# Minibinder replacements against hypoxanthine phosphoribosyltransferase

Target, hypoxanthine phosphoribosyltransferase from Bacteroidota: MEPRTVTLHDCDFDTYICEEEIIAHITMMGEQLDKDYADKNPLFLAVLNGSFMFAADLMKRISIASEISFIRLSSYKDMQSTGTVKEILGLSEEVKGRHVVVLEDIVDTGHTVHGLLQQLEAKEPASLEVATLLLKPDCLQHDLKIRYVAKSIPNDFVVGYGLDYNGLGRNLRDIYKIVS

Starting binder, 64 residues: GLTEEEKEELEYLKNELDDYEFYGRYLAKHPDKKNPEKIEQMGEAIKPFYEATQKEIEELEKKQ

Predicted structure:
Amino acid sequence: MEPRTVTLHDCDFDTYICEEEIIAHITMMGEQLDKDYADKNPLFLAVLNGSFMFAADLMKRISIASEISFIRLSSYKDMQSTGTVKEILGLSEEVKGRHVVVLEDIVDTGHTVHGLLQQLEAKEPASLEVATLLLKPDCLQHDLKIRYVAKSIPNDFVVGYGLDYNGLGRNLRDIYKIVS
Amino acid sequence: GLTEEEKEELEYLKNELDDYEFYGRYLAKHPDKKNPEKIEQMGEAIKPFYEATQKEIEELEKKQ
């Protein structure tokens, strides 16, 4: 059982979405993916580092033939300094002709996912979709159609279950929301 | 010695390495796996990122 309140650096956070609720959402998503991708052998591309726990728990609940790989996008510093979408690192799988599902921990503005999708579309997949654990729909700055969303949340700062605050909190099993 | 930028990069990489070690523990801690082959695939898939991060750390530490 995780604590109700955690302190990371200079901020306090209260439990917002418990592990049991997270897993329930992931289970429902796994069932839907099994239906939608039956006989398609989808390639899941999980974006490191934030999506690792989500991907691990989702793969336990996928029963169809499928493959998973991890990718990393350029560091936050590189994104900040250039203002452009950075190179996809670690993509060794052939994307052309594959049914691809990108796994994300959270989509807020959509800048990262928008750029990633443009690069993947250029590789001519048979299909391309996004599955995200969290979506902040009020933060979107792109016309993105996110087909699989475990939970939509308001524009609050959250940590845990892959999400960090300056390097801390990523390995918490619950999702916490900042209080002050 | 390292520049201030290189010091920041080294700390970032060390945090990345800690994450990869946590990921290994996370995969091992979930005994109710329905698909152990998939979990093994995930472990193999993360390994190149771990090894690349170690190499970058080593290269920066040589400059210290």
């Amino acid at each position: 059982m995780e604590p109700r309140t955690v302190t990371l650096h200079d901020c306090d956070f209260d439990t917002y979405i418990c592990e049991e609720e997270i897993i329930a959402h992931i289970t429902m998503m796994g069932e839907q993916l099994d239906k939608d991708y039956a006989d398609k052998n989808p390639l899941f591309l999980a974006v490191l580092n934030g999506s690792f726990m989500f991907a691990a728990d989702l793969m336990k609940r996928i029963s169809i033939a499928s493959e998973i790989s991890f990718i990393r996008l350029s560091s936050y510093k590189d994104m900040q300094s250039t203002g452009t979408v950075k190179e996809i690192l670690g993509l060794s799988e052939e994307v052309k002709g594959r049914h691809v599902v990108v796994l994300e921990d959270i989509v807020d503005t959509g800048h990262t996912v928008h750029g990633l999708l443009q690069q993947l579309e250029a590789k001519e997949p048979a299909s391309l979709e996004v599955a995200t654990l969290l979506l902040k729909p009020d933060c979107l700055q792109h016309d993105l159609k996110i087909r699989y969303v475990a939970k939509s949340i308001p524009n609050d700062f959250v940590v845990g279950y892959g999400l960090d605050y300056n390097g801390l909190g990523r390995n918490l099993r619950d999702i916490y929301k900042i209080v002050s | 010695g390292l520049t201030e930028e290189e010091k920041e990069e080294l700390e970032y990489l060390k945090n990345e390495l800690d994450d990869y070690e946590f990921y290994g523990r996370y995969l091992a801690k979930h005994p109710d796996k329905k698909n152990p082959e998939k979990i093994e695939q995930m472990g193999e898939a993360i390994k190149p990122f771990y090894e690349a991060t170690q190499k970058e750390i080593e290269e920066l530490e040589k400059k210290q």

The site on the target centers on a hydrophobic patch formed by Leu48, helical Phe52, Met53, Ala56 and Met59, and strand residues Ile68 and Phe70. Polar and charged residues surround it, including Asn49, Asp57, Lys60, Arg72 and Arg170. The binder meets this surface with two helices and the loop between them.

All structures and outcomes here are computed predictions about the interface, and none is a measurement. Each trial is made on the baseline, the best design so far, and compared with it.

## Trial 1: F22M

F22M, in the binder's first helix, is expected to hurt. Phe22 packs against the target's Met53 and Asn171, whereas methionine keeps only Asn171. Binder Glu16 also loses its hydrogen bond to target Asn49. A flat, rigid ring probably spans this spot better than a flexible chain.

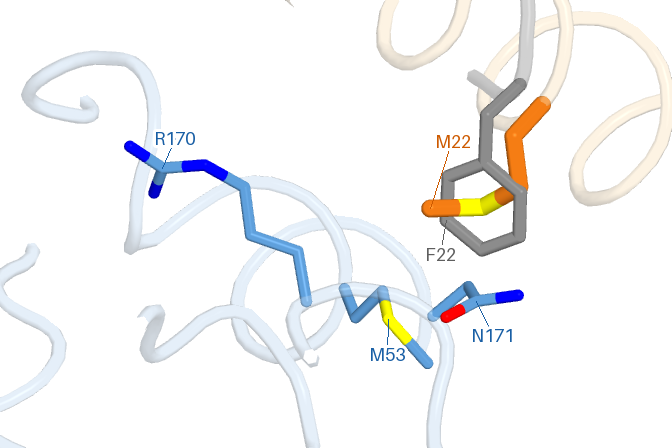
F22M near target Met53, Arg170 and Asn171, with the old side chain gray, the new one orange and target residues blue. In every panel, a dashed line is a polar contact in that particular model; only those that persist from model to model count as bonds in the text.

## Trial 2: E8Y and M42Y

Together, E8Y and M42Y are expected to hurt badly. Glu8, in the first helix, has no stable target contact, while Met42, in the second, nestles among target Phe52, Ala55, Ala56, Met59, Ile68 and Phe70. The variant cannot be placed reliably on the target, so its contacts are unknown. A bulky, polar-tipped ring may not fit where Met42 sits, though neither replacement is tested alone.

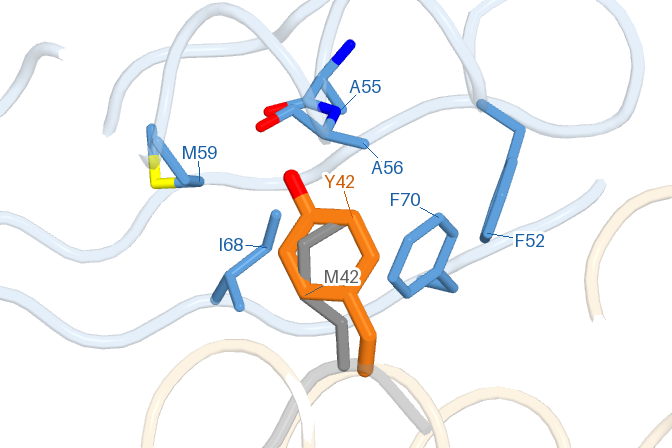
M42Y among target Phe52, Ala55, Ala56, Met59, Ile68 and Phe70.

## Trial 3: H30N

The loop replacement H30N is expected to help. His30 both hydrogen-bonds to and packs against target Lys60, and asparagine keeps only the packing. However, the backbone of binder Lys29 now bonds to Lys60, and binder Lys34 packs against it, although Lys34 also nears the like-charged target Arg61. Binder Gln41 and Met42 lose packing on target Ile68 and Phe52, respectively. The smaller side chain may let the loop settle around Lys60. H30N joins the baseline.

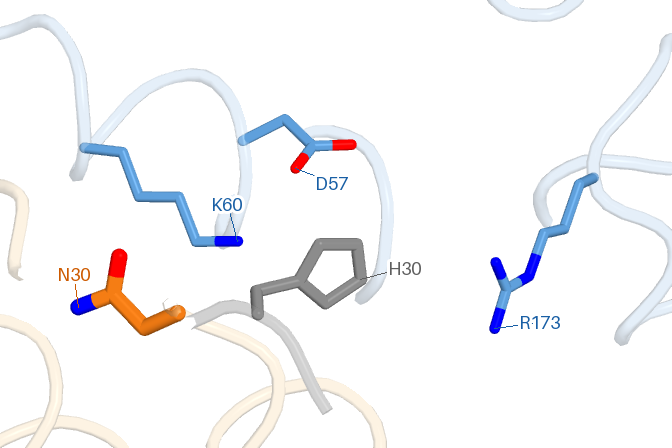
H30N beside target Asp57, Lys60 and Arg173.

## Trial 4: L27K and F49W

L27K with F49W is expected to hurt severely. At the end of the first helix, Lys27 still touches target Phe52, but puts a charge where leucine offers a hydrophobic surface. In the second helix, Trp49 keeps target Leu48 and Phe70, trading Gly90 for Ile71 and Arg72. The contacts alone do not explain so large a drop. Partly burying the lysine is a plausible cost, as is accommodating the larger ring.

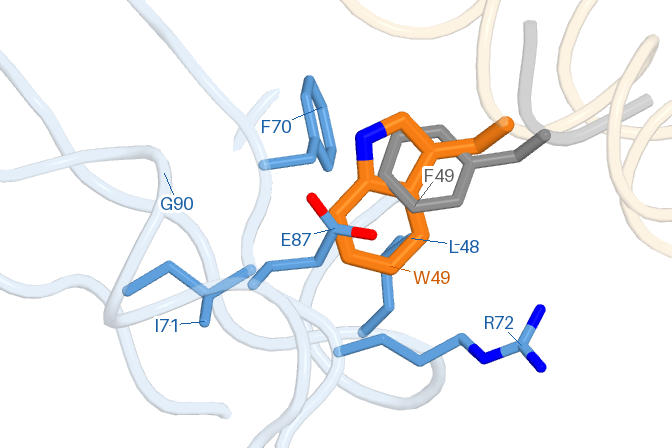
F49W with target Leu48, Phe70, Ile71, Arg72, Glu87 and Gly90.

## Trial 5: Y23I

Y23I is expected to make little difference. Tyr23, in the first helix, packs on target Asn49 and Phe52 and hydrogen-bonds to the Asn49 backbone. Isoleucine retains only Phe52. Packing on that ring also shifts, with binder Phe22 gaining it and Leu27 and Ile46 losing it. The tyrosine's hydrogen bond appears dispensable, and the baseline stands.

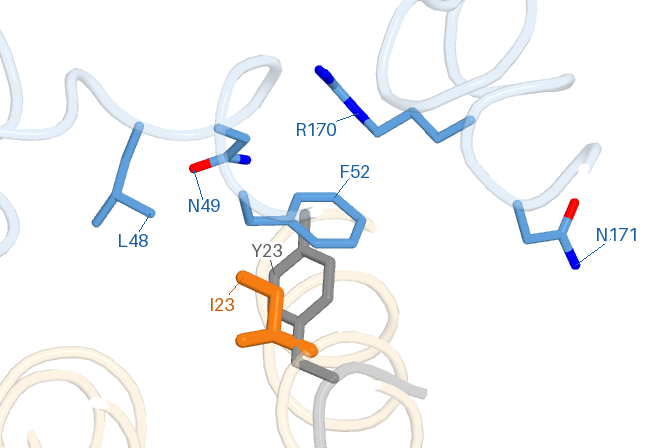
Y23I near target Leu48, Asn49, Phe52, Arg170 and Asn171.

## Trial 6: N35F and M42I

Combining N35F and M42I is expected to hurt. Asn35, in the loop, hydrogen-bonds to the backbone of target Met59 and Ile62. Phenylalanine packs on Lys60, Ile62 and Ser63 but has no polar group to make those bonds. Ile42, shorter than methionine, gains target Phe52 while losing Ala55 and Ile68. Either the missing bonds or the shorter reach could be responsible.

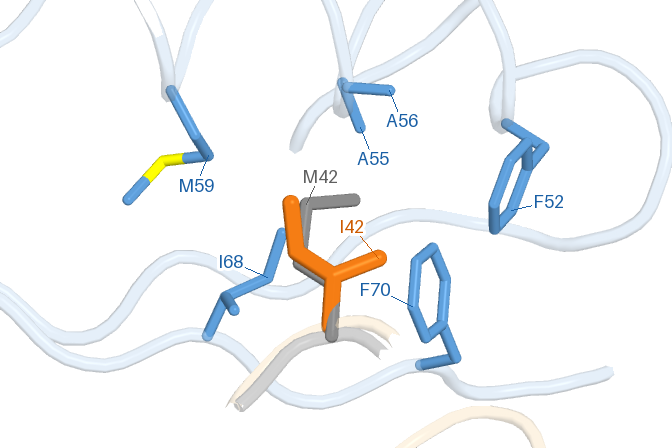
M42I among target Phe52, Ala55, Ala56, Met59, Ile68 and Phe70.

## Trial 7: N30H and A45D

N30H, which restores the starting histidine, is expected to hurt when paired with A45D. His30 bonds to target Lys60 through its backbone, while binder Lys29 and Lys34 lose their contacts with that lysine. In the second helix, Asp45 touches target Phe70 as alanine does, but sets a carboxylate against a nonpolar ring. Trial 3 suggests that the reversion could account for the loss, leaving the aspartate's share uncertain.

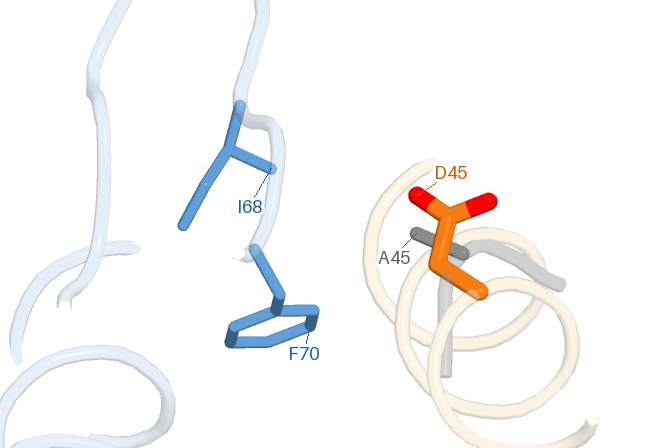
A45D next to target Ile68 and Phe70.

## Trial 8: A45I

On its own, A45I is expected to hurt. Isoleucine packs on target Phe70, just as alanine does, and finds no new partner. Elsewhere, binder Tyr20 switches its hydrogen bond from target Arg72 to Asn49, and binder Tyr23 stops packing on Asn49. Branching close to the backbone may be awkward against Phe70 and nudge the binder's position.

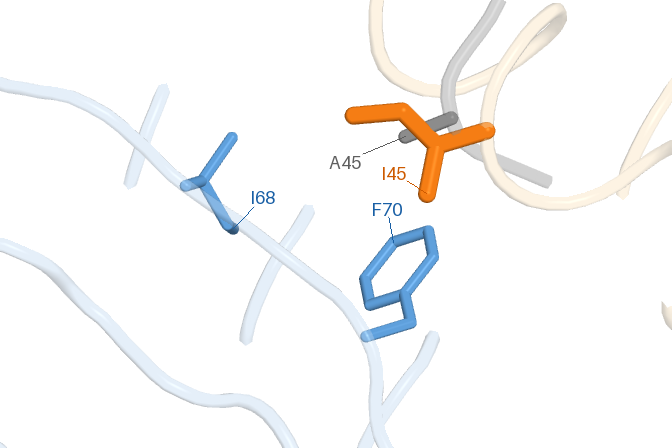
A45I next to target Ile68 and Phe70.

## Trial 9: Y23Q

Y23Q is expected to leave things about level. Glutamine still packs on target Phe52, and hydrogen-bonds to Asn49 itself where tyrosine bonds to its backbone. Binder Tyr12 gains a bond to target Arg72, while binder Lys29 and Asn30 lose their contacts with Lys60. Position 23 seems to accept polar and nonpolar side chains that reach Phe52. The replacement is not kept.

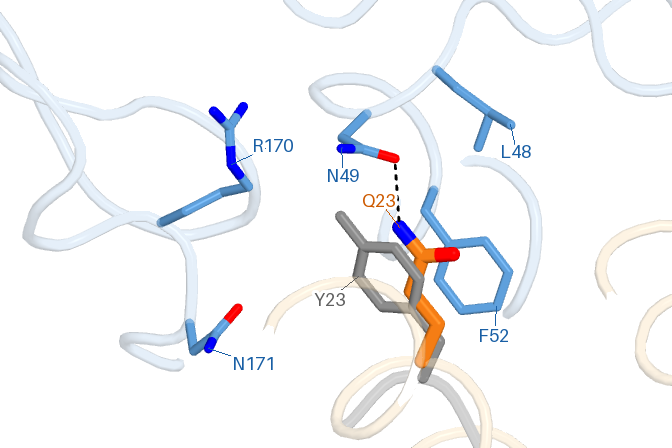
Y23Q near target Leu48, Asn49, Phe52, Arg170 and Asn171.

## Trial 10: Y20L and N30W

The pair Y20L and N30W is expected to hurt. In the first helix, Tyr20 hydrogen-bonds to target Arg72, which leucine only grazes. Trp30 packs on target Lys60 as asparagine does, but binder Lys29 and Lys34 lose their hold on it. New contacts from binder Glu8 and Tyr12 to target Tyr76 do not compensate. The lost hydroxyl and a crowded loop are both possible causes.

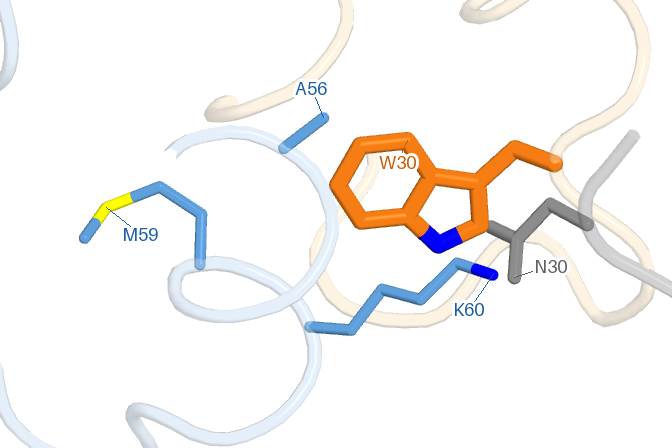
N30W beside target Ala56, Met59 and Lys60.

## Trial 11: E16I and I46S

E16I and I46S together are expected to hurt. Glu16, in the first helix, hydrogen-bonds to target Asn49 and forms a salt bridge with Arg72, whereas isoleucine merely packs against them. In the second helix, Ile46 covers target Leu48, Phe52 and Phe70, but serine reaches only Phe70. Binder Glu9 picks up a salt bridge to Arg72, while Tyr20 loses its bond there. Both replacements seem mismatched, one greasy among polar residues and the other small and polar on the hydrophobic patch.

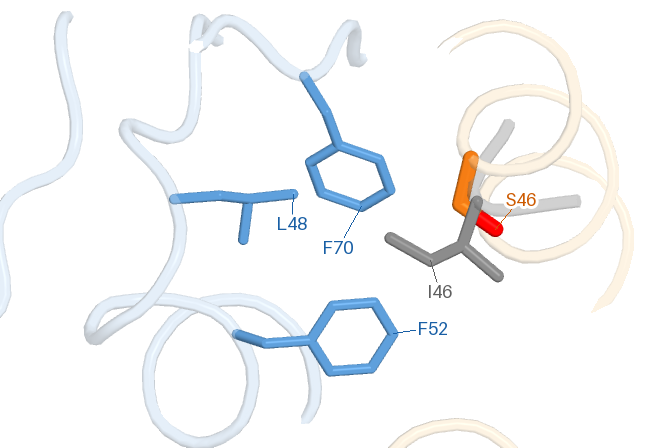
I46S facing target Leu48, Phe52 and Phe70.

## Trial 12: F22S and K38Y

F22S plus K38Y is expected to hurt a great deal. Ser22 hydrogen-bonds to target Asn171 but gives up the ring's packing on Asn171 and Met53. Lys38, early in the second helix, lies against target Met59 and bonds to the Ser66 backbone. Tyrosine loses both and packs on Lys60, from which binder Lys29 and Lys34 disengage. Losing Met53 echoes trial 1, though the blame cannot be divided.

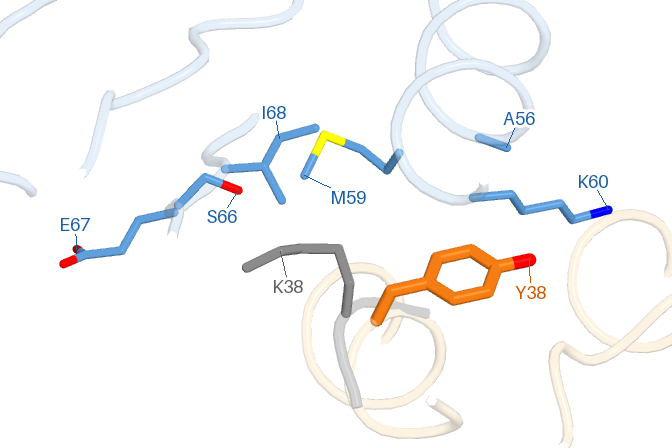
K38Y with target Ala56, Met59, Lys60, Ser66, Glu67 and Ile68.

## Trial 13: Y23M and F49Y

Y23M with F49Y is expected to help. Met23 gives up the hydrogen bond to the target Asn49 backbone, keeps packing on Asn49 and Phe52, and adds Leu48. Binder Tyr49 retains target Leu48 and Phe70, exchanges Gly90 for Arg72, and hydrogen-bonds to the Phe70 backbone. Binder Tyr12 also gains a bond to Arg72. A flexible chain probably fits the hydrophobic patch well, and the added hydroxyl can satisfy an exposed strand backbone. Both replacements enter the baseline, with the credit unassigned.

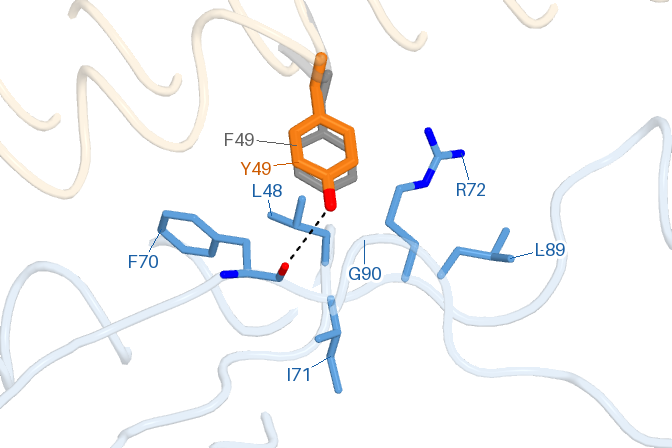
F49Y with target Leu48, Phe70, Ile71, Arg72, Leu89 and Gly90.

## Trial 14: N30E and Y49E

N30E and Y49E are expected to hurt heavily in combination. Binder Glu49 forms a salt bridge with target Arg72 but loses all the tyrosine's packing and its bond to the Phe70 backbone. Glu30 swaps packing on target Lys60 for a bond from its own backbone, with no salt bridge, and binder Lys29 and Lys34 let go of Lys60. Complementary charge appears to be a poor substitute for this packing.

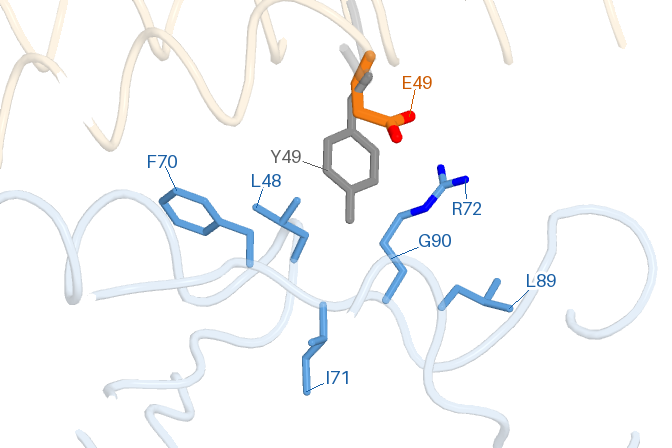
Y49E with target Leu48, Phe70, Ile71, Arg72, Leu89 and Gly90.

## Trial 15: A45M and A52E

Little net change is expected from A45M and A52E, both in the second helix. Met45 extends beyond target Phe70 to Ile68 and Ser69, while binder position 52 makes no lasting contact as either residue. Binder Tyr49 loses its bond to the Phe70 backbone and Tyr12 its bond to Arg72, perhaps offsetting the added packing. Unbranched methionine seems better tolerated than isoleucine at 45, but the baseline stays.

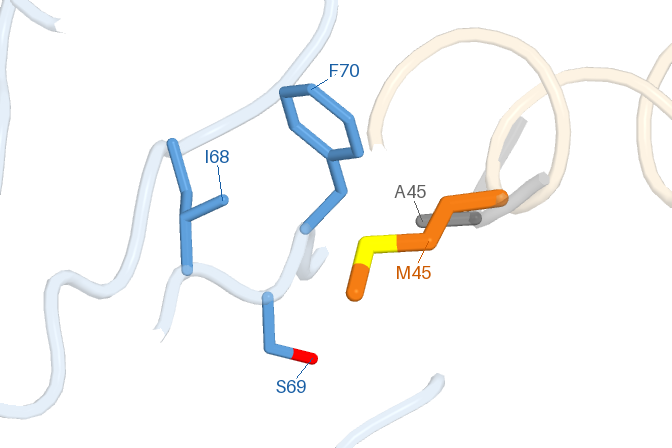
A45M along target Ile68, Ser69 and Phe70.

## Trial 16: F22A and Y49F

F22A with the reversion Y49F is expected to hurt. Ala22 loses target Met53 and hardly reaches Asn171. Binder Phe49 keeps the packing on target Leu48, Phe70 and Arg72 but lacks the hydroxyl for the Phe70 backbone bond. Since even methionine at 22 is unfavorable, this result does not establish what the hydroxyl is worth.

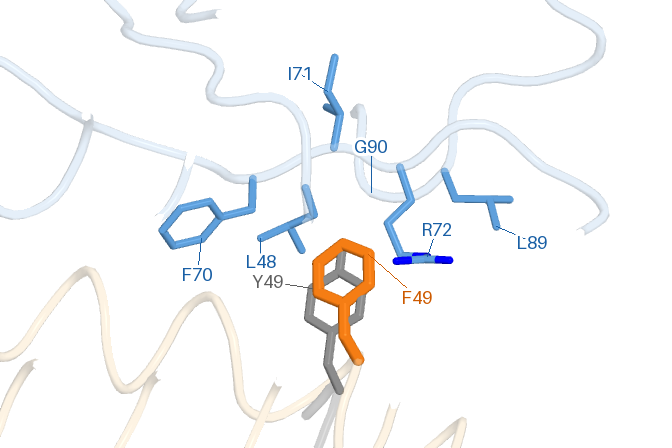
Y49F with target Leu48, Phe70, Ile71, Arg72, Leu89 and Gly90.

## The best design

The best design comes from trial 13 and carries Y23M, H30N and F49Y. Its interface is confidently modelled, and it is predicted to be far better than the start.

Final sequence: GLTEEEKEELEYLKNELDDYEFMGRYLAKNPDKKNPEKIEQMGEAIKPYYEATQKEIEELEKKQ

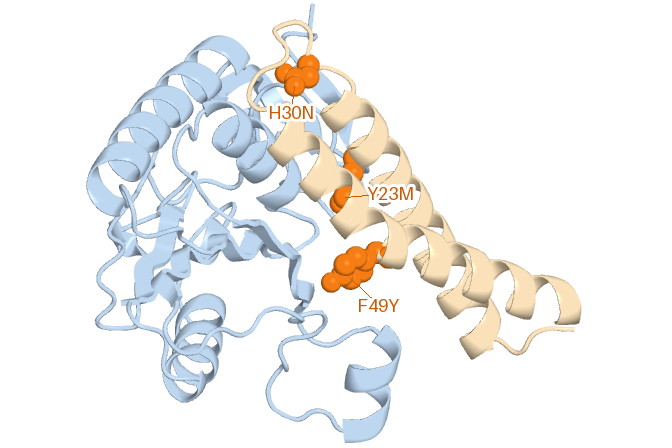
The whole final complex, with the target pale blue, the binder pale orange and side chains that differ from the start as orange spheres.

## What this target wants from a binder

The predictions favor nonpolar cover for the target's hydrophobic patch, supplied by binder Met23, Tyr26, Leu27, Met42 and Ile46. Position 22 favors phenylalanine reaching target Met53. Position 49 suits an aromatic ring on target Leu48 and Phe70, with tyrosine adding a backbone bond. Position 23 is tolerant, and alanine suffices at 45.

Around the patch, the favored design matches polar groups: binder Glu16 and Tyr20 to target Arg72, Asp19 to Arg170, Tyr26 to Asp57, and Asn35 and Lys38 to the target backbone. A compact, neutral asparagine at 30 does best beside target Lys60.

The clearest things to avoid are losing the ring at 22, isoleucine at 45 and histidine at 30. With less certainty, because the evidence comes from paired replacements, the predictions also disfavor charges at 27, 45 and 49, tyrosine or isoleucine at 42, serine at 46, and the loss of the hydrogen bonds made by 16, 20, 35 and 38.